Shaping a minibinder for a Bacillus PqqD family protein

An asparagine sits on the short link between a strand and a helix, in the middle of this binding site, with a leucine beside it and a valine just beyond. It belongs to the target, a PqqD family protein from Bacillus.

Target sequence: MENNTILIKNPDNVTRKYLKGIIIEPGMSLNQVAADFYERIDGQREFISIVTEIAEEYDTDVQTCIEDLQALSKQLIEKEVVYVK

The starting minibinder, 94 residues long: SKRLSAEQLRKLLKKARALHRRFKKNPGESHAKVIREIYGLLKQDPEAHDEIGEQFEKLVANPSPERIIMFIEEFVFFLEQNLRFHRIRKKSEQ

Backbone model:
């Protein structure tokens, strides 16, 4: 997937916030960083725009965030939690 | 809650993956014993213990081979996130 990829959430997933994370029923839990990323997925912003926001919030290098969140995105796509628009 | 180091997370992840493989090969082993082993690993990561503890309680309440496998897979995925994002932390947590 590319920096200009736009992700959309699968509307069939049932999700709920829990403590610092998100639970995606029946049995997928996103930790704080993954949950923050997932919540920013809106079907309109490019991947790089979302990742840049995460990097600023966590005061972390953008390239590190790109690498780590690309890996997460591939897993979420594989599990049909999100789609490429 | 104290965050584990990357090295501690790698060791814990290795143990969780080993338990997953072992149980998949012999799903007839004592479920109570396996659930105790899962808990022993889970409590080593306070973040996982807090965030997926509800799912663990559901497993304890209604165990089955399928639910044990599902929980270990969720636990492994959660540990992978903790390790992957080890370098991405809010300043208050560093």
């Amino acid at each position: 997937m590319e920096n200009n990829t736009i992700l959309i959430k699968n509307p069939d997933n049932v999700t709920r916030k829990y403590l610092k994370g998100i639970i995606i029923e029946p049995g997928m839990s996103l930790n704080q960083v993954a949950a923050d990323f997932y919540e920013r997925i809106d079907g309109q912003r490019e991947f790089i725009s979302i990742v840049t926001e995460i990097a600023e919030e966590y005061d972390t290098d953008v390239q590190t965030c790109i690498e780590d969140l690309q890996a997460l995105s591939k897993q979420l796509i594989e599990k049909e939690v999100v789609y490429v628009k | 809650s104290k965050r584990l180091s990357a090295e501690q997370l790698r060791k814990l992840l290795k143990k969780a993956r080993a338990l997953h493989r072992r149980f998949k090969k012999n799903p007839g082993e004592s479920h109570a014993k396996v659930i105790r082993e899962i808990y022993g690993l889970l409590k080593q990561d306070p973040e996982a213990h807090d965030e997926i503890g509800e799912q663990f309680e559901k497993l304890v309440a209604n165990p089955s081979p399928e639910r044990i496998i599902m929980f270990i897979e969720e636990f492994v995925f959660f540990l992978e996130q903790n390790l992957r994002f080890h370098r991405i932390r809010k300043k208050s947590e560093q």

That asparagine is the target's N31. The binder's fourth helix lies across it, the third helix reaches toward target residues R16 to G21, and the tail loop runs past the target's Y58. All structures and binding effects here are computed, and none comes from an experiment. Edits are always to the binder.

Design 1. N82L leaves predicted binding about the same. On the fourth helix, N82 hydrogen bonds to the target's N31, whereas leucine has no polar group and only grazes it. That bond appears dispensable, and the starting design remains the current lead.

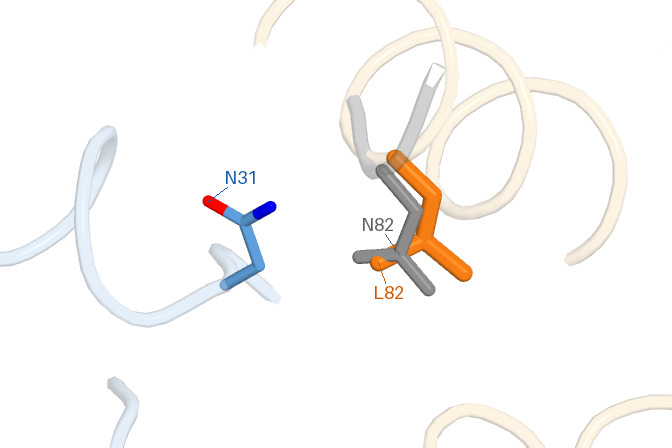
N82L beside target N31, with the old side chain in gray, the new one in orange and the target in blue. These views use one predicted model apiece and draw its polar contacts as dashes; the text counts only contacts that most of the models share.

Design 2. F85Y is expected to reduce affinity sharply. From the fourth helix, F85 nestles among the target's V33, A34, D68, L69 and L72. Tyrosine loses A34 and L69, probably because this largely nonpolar pocket has little room or use for a hydroxyl. Phenylalanine stays.

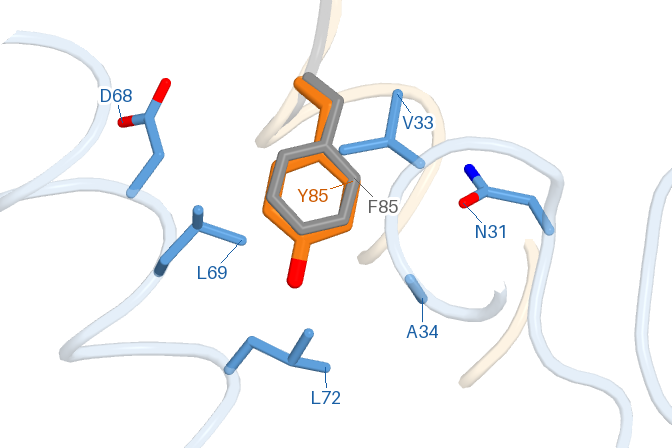
F85Y with target V33, A34, D68, L69 and L72.

Design 3. With E51Q, predicted binding is improved. The glutamate, on the third helix, touches the target's L19 and K20 and hydrogen bonds to the backbone of K20 and G21. Glutamine instead rests against target Y18 and bonds to its backbone. A neutral amide, able to donate as well as accept hydrogen bonds, may suit this strand better. This design becomes the current lead.

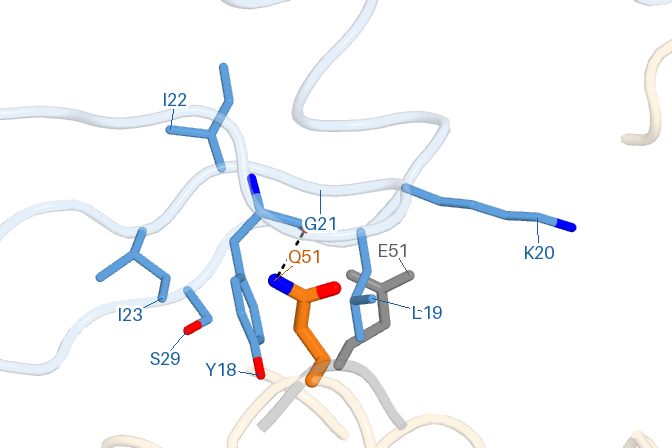
E51Q with target Y18, L19, K20 and G21.

Design 4. E74M makes little difference to expected affinity. Methionine keeps this fourth-helix position against the target's G27 and M28 and adds S29, but the binder's Q55 loses its contacts with G27 and S29. The gains and losses may cancel, and the edit is dropped.

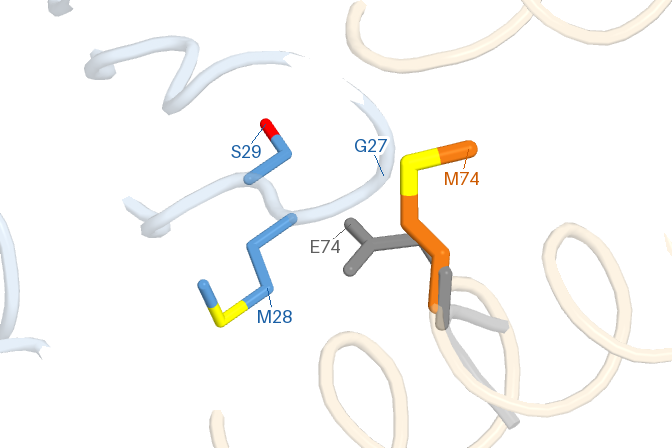
E74M with target G27, M28 and S29.

Design 5. I88Y is expected to enhance affinity. In the current lead, this tail-loop isoleucine touches the target's V33 and Y58. Tyrosine keeps both, extends to T60, C65 and D68, and hydrogen bonds to D68, so it probably fills the space between the target's helices more fully. The binder's K90 and K91 also gain salt bridges to target D36 and E56. The current lead now carries E51Q/I88Y.

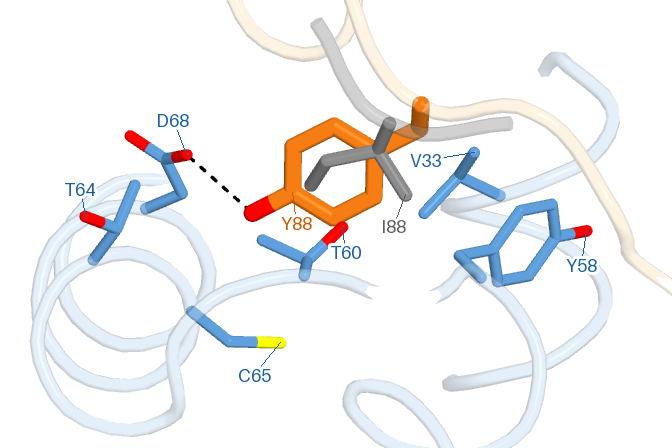
I88Y with target V33, Y58, T60, C65 and D68.

Design 6. Predicted binding is reduced by Y88T. Threonine reaches only the target's V33 and Y58, giving up T60, C65 and the bond to D68. It seems too short to span the patch, so tyrosine is retained.

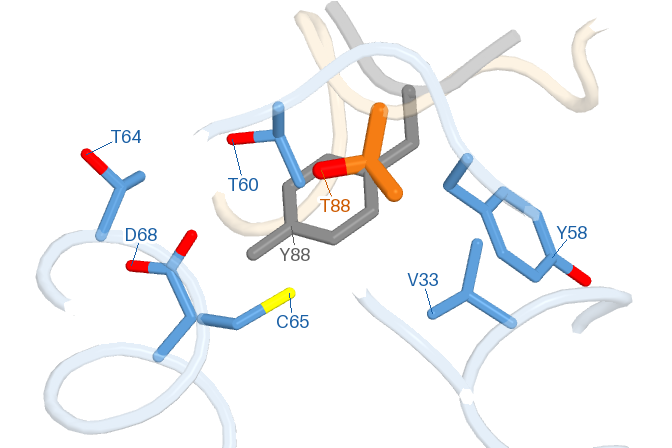
Y88T with target V33, Y58, T60, C65 and D68.

Design 7. E74M, now made alongside Y88, again leaves predicted binding essentially unchanged. Here the glutamate has a salt bridge to the target's K79, which methionine trades for contact with S29. Neither arrangement seems preferable, and E74 stays.

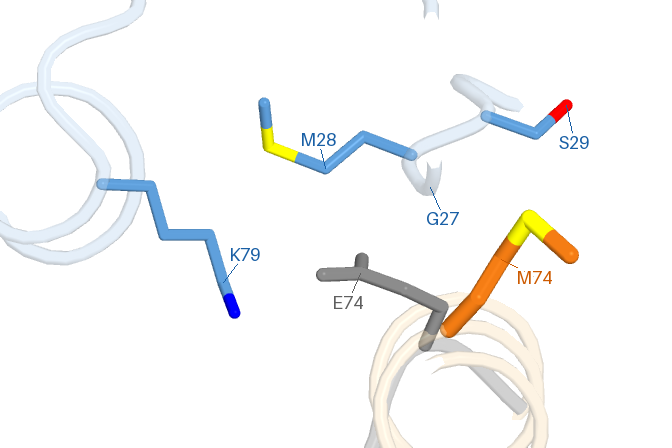
E74M with target G27, M28, S29 and K79.

Design 8. Y88Q lowers the expected affinity. Glutamine preserves the hydrogen bond to the target's D68 and still touches Y58, T60 and C65, but it loses V33. The binder's K90 also loses its salt bridges to target D36 and E57. The D68 bond apparently cannot stand in for a broad nonpolar surface, and the edit is discarded.

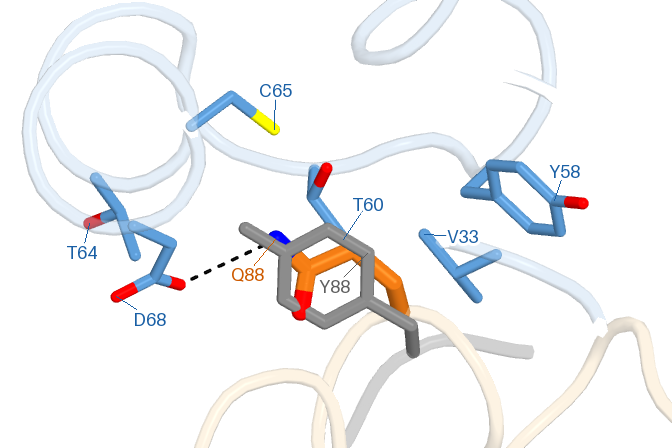
Y88Q with target V33, Y58, T60, C65 and D68.

Design 9. D45S has no appreciable effect on predicted binding. Neither aspartate nor serine makes lasting contact with the target from this binder loop, which probably explains why removing the charge matters so little. The current lead stands.

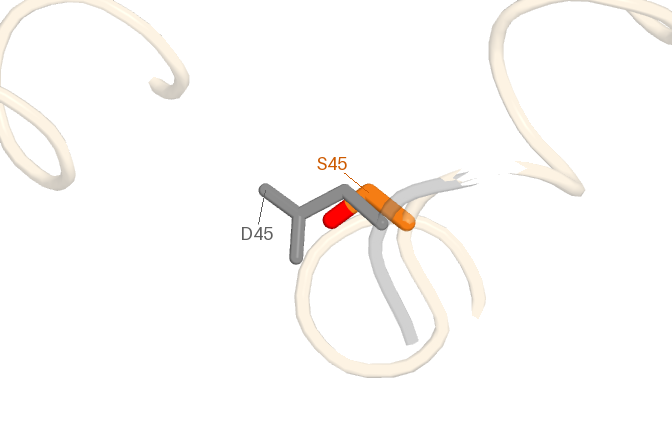
D45S, with no target residue close enough to be drawn.

Design 10. Q51V is expected to reduce affinity. Valine touches the target's G21 but gives up both the packing against Y18 and the bond to its backbone. A short side chain with no polar group seems a poor match for this strand, so glutamine is kept.

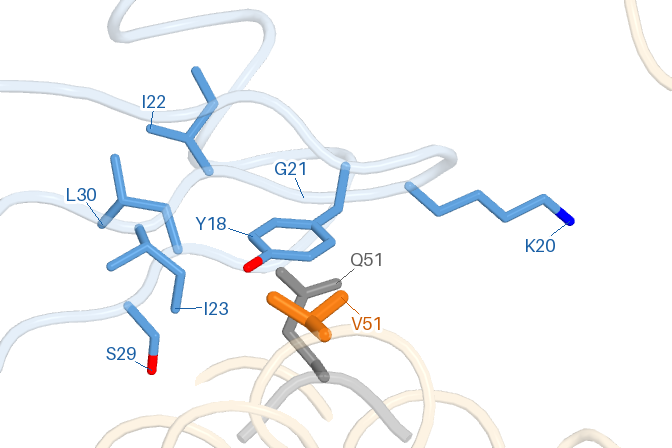
Q51V with target Y18, K20 and G21.

Design 11. After D50F, predicted binding is much as before. The third-helix aspartate only brushes the target's Y18 and L19, and phenylalanine does no more despite its size. The ring seems to find nothing to settle against and is not carried forward.

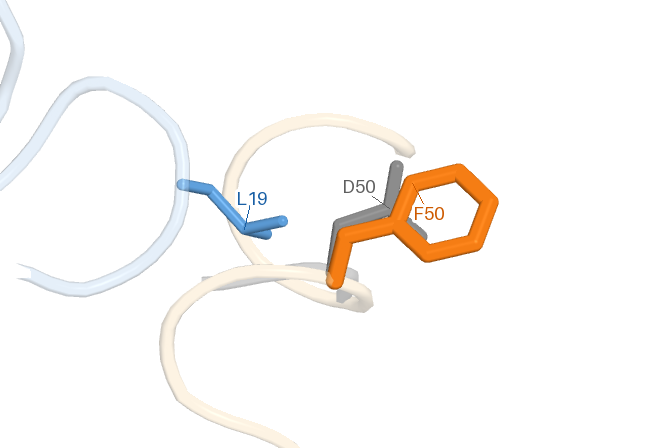
D50F beside target L19.

Design 12. Expected affinity holds steady with E74H. Histidine stays against the target's G27 and M28 and replaces the K79 salt bridge with a hydrogen bond to the G27 backbone. This looks like an even exchange, and the current lead keeps glutamate.

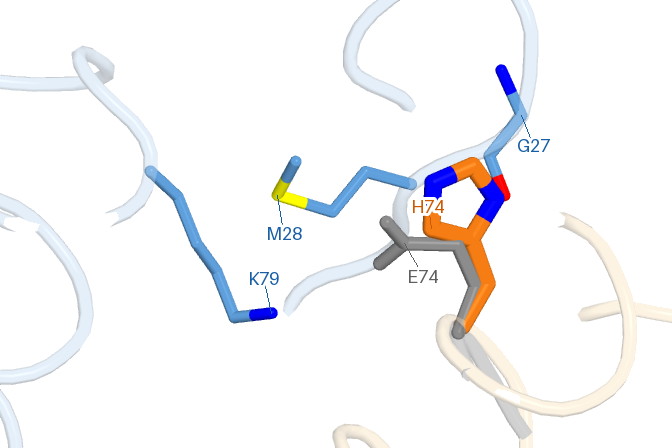
E74H with target G27, M28 and K79.

Design 13. E47D is predicted to be about neutral for binding. The edit shortens a third-helix side chain while keeping its charge, and both versions merely skim the target's N31. With little contact to gain or lose, E47 remains.

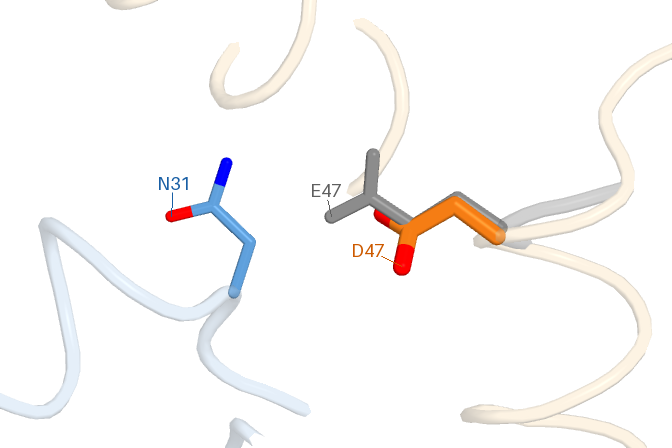
E47D beside target N31.

Design 14. N82M scarcely moves predicted binding and is set aside. Like leucine earlier, methionine forfeits the hydrogen bond to the target's N31 and makes only glancing contact, another sign that this bond contributes little.

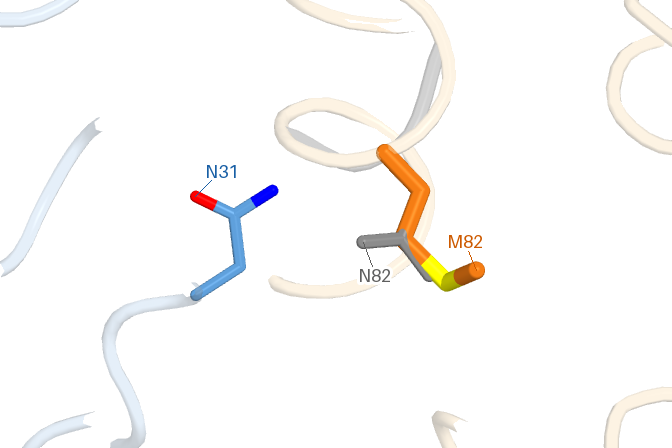
N82M beside target N31.

Design 15. With E74D, expected affinity stays level. The shorter aspartate still lies against the target's G27 and M28 but no longer pairs with K79. That salt bridge may be worth little because water competes for both charges. The current lead is unaltered.

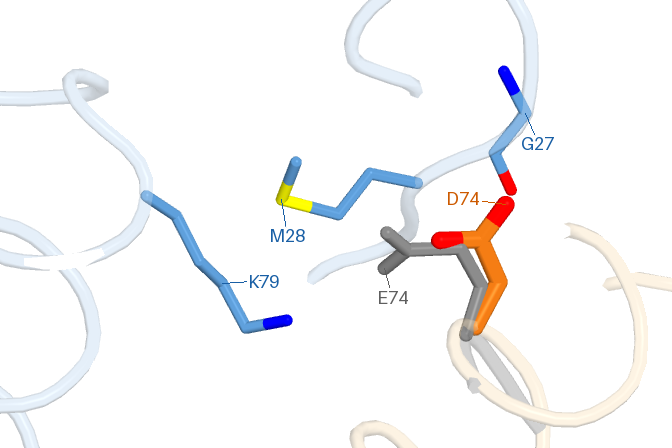
E74D with target G27, M28 and K79.

Design 16. I52K brings no real change in predicted binding. Isoleucine on the third helix hardly reaches the target's S29, while the longer lysine hydrogen bonds to the backbone of G27. Next door, the binder's Q51 loses its packing against target Y18, which may offset the gain. Isoleucine stays.

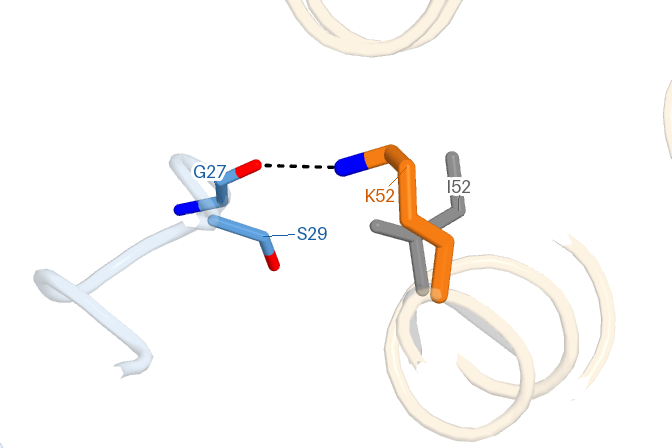
I52K with target G27 and S29.

Design 17. Predicted binding is effectively unchanged by N82Q. Glutamine carries the same amide on a longer arm and preserves the hydrogen bond to the target's N31. The extra reach finds no new partner, and the edit is not adopted.

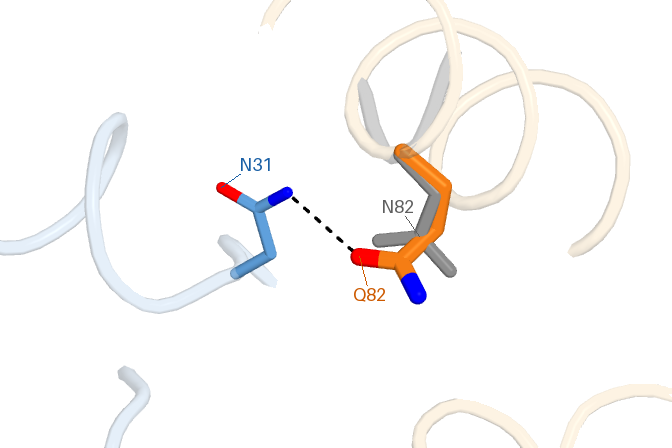
N82Q beside target N31.

Design 18. Y88F is expected to leave affinity about where it is. Phenylalanine covers the same target residues, V33, Y58, T60, C65 and D68, and lacks only the hydrogen bond to D68. This suggests that tyrosine's benefit comes mainly from its ring. The current lead keeps Y88.

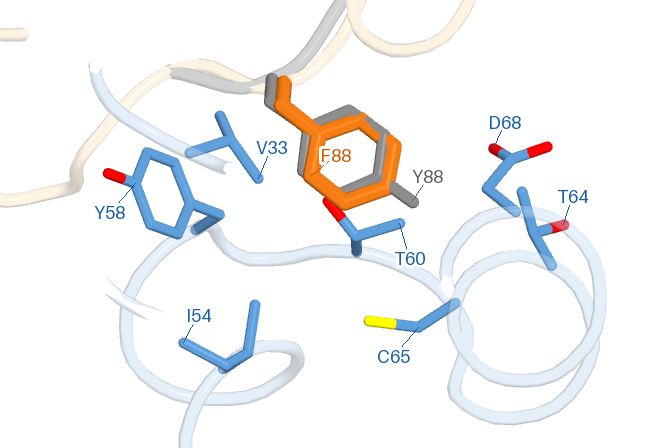
Y88F with target V33, Y58, T60, C65 and D68.

Design 19. Y88L roughly matches the current lead in predicted binding and does not replace it. Leucine lets go of the target's C65 and D68 but holds V33, Y58 and T60, while the binder's R84 gains a hydrogen bond to target Q75. An aromatic ring thus seems optional if a nonpolar side chain has the shape to reach from V33 to T60.

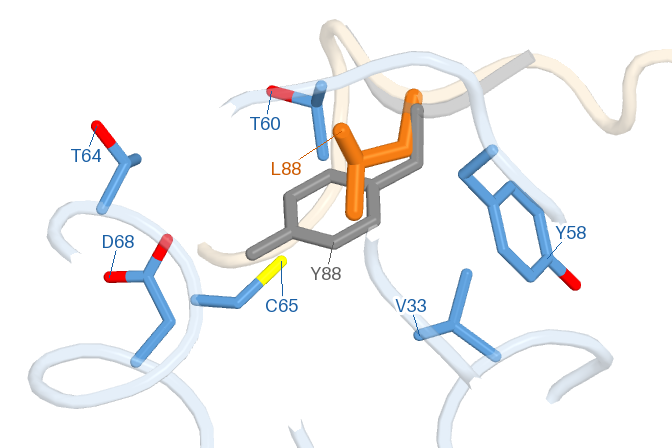
Y88L with target V33, Y58, T60, C65 and D68.

The best design overall is design 5, carrying E51Q/I88Y, and its predicted binding is greatly improved over the start.

Final sequence: SKRLSAEQLRKLLKKARALHRRFKKNPGESHAKVIREIYGLLKQDPEAHDQIGEQFEKLVANPSPERIIMFIEEFVFFLEQNLRFHRYRKKSEQ

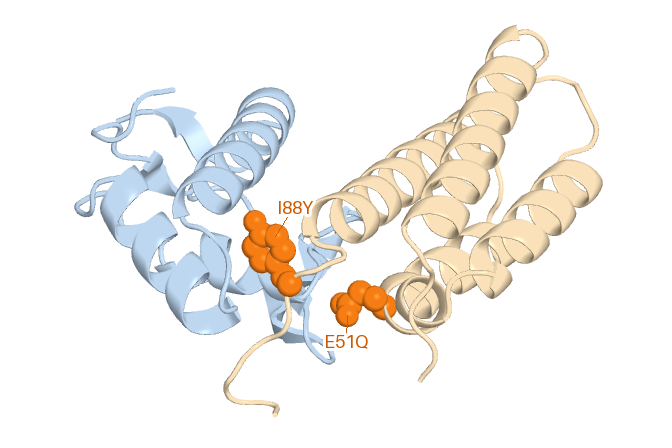
The whole final complex, with the target in pale blue, the binder in pale orange and the E51Q/I88Y side chains as orange spheres.

The predictions favor a nonpolar core on the binder's fourth helix. F85 sits among the target's V33, L69 and L72, and it is best left without a hydroxyl. The binder's F77 and F78 cover the target strand from M28 to L30, and Q81 bonds to the target backbone at S29 and N31, though no edit tests these positions. The same caution applies to the salt bridges made by the binder's E54, K90, K91 and E93.

On either side of that core, the predictions favor glutamine at binder position 51, bonded to the backbone of target Y18, and tyrosine, phenylalanine or leucine at position 88, spanning target V33, Y58 and T60. Binder positions 74 and 82 tolerate varied side chains, and the edits tried at 45, 47, 50 and 52 offer no predicted gain. The choices to avoid are tyrosine at 85, glutamate or valine at 51, and, at 88, polar glutamine or a side chain that branches close to the backbone, as threonine and isoleucine do.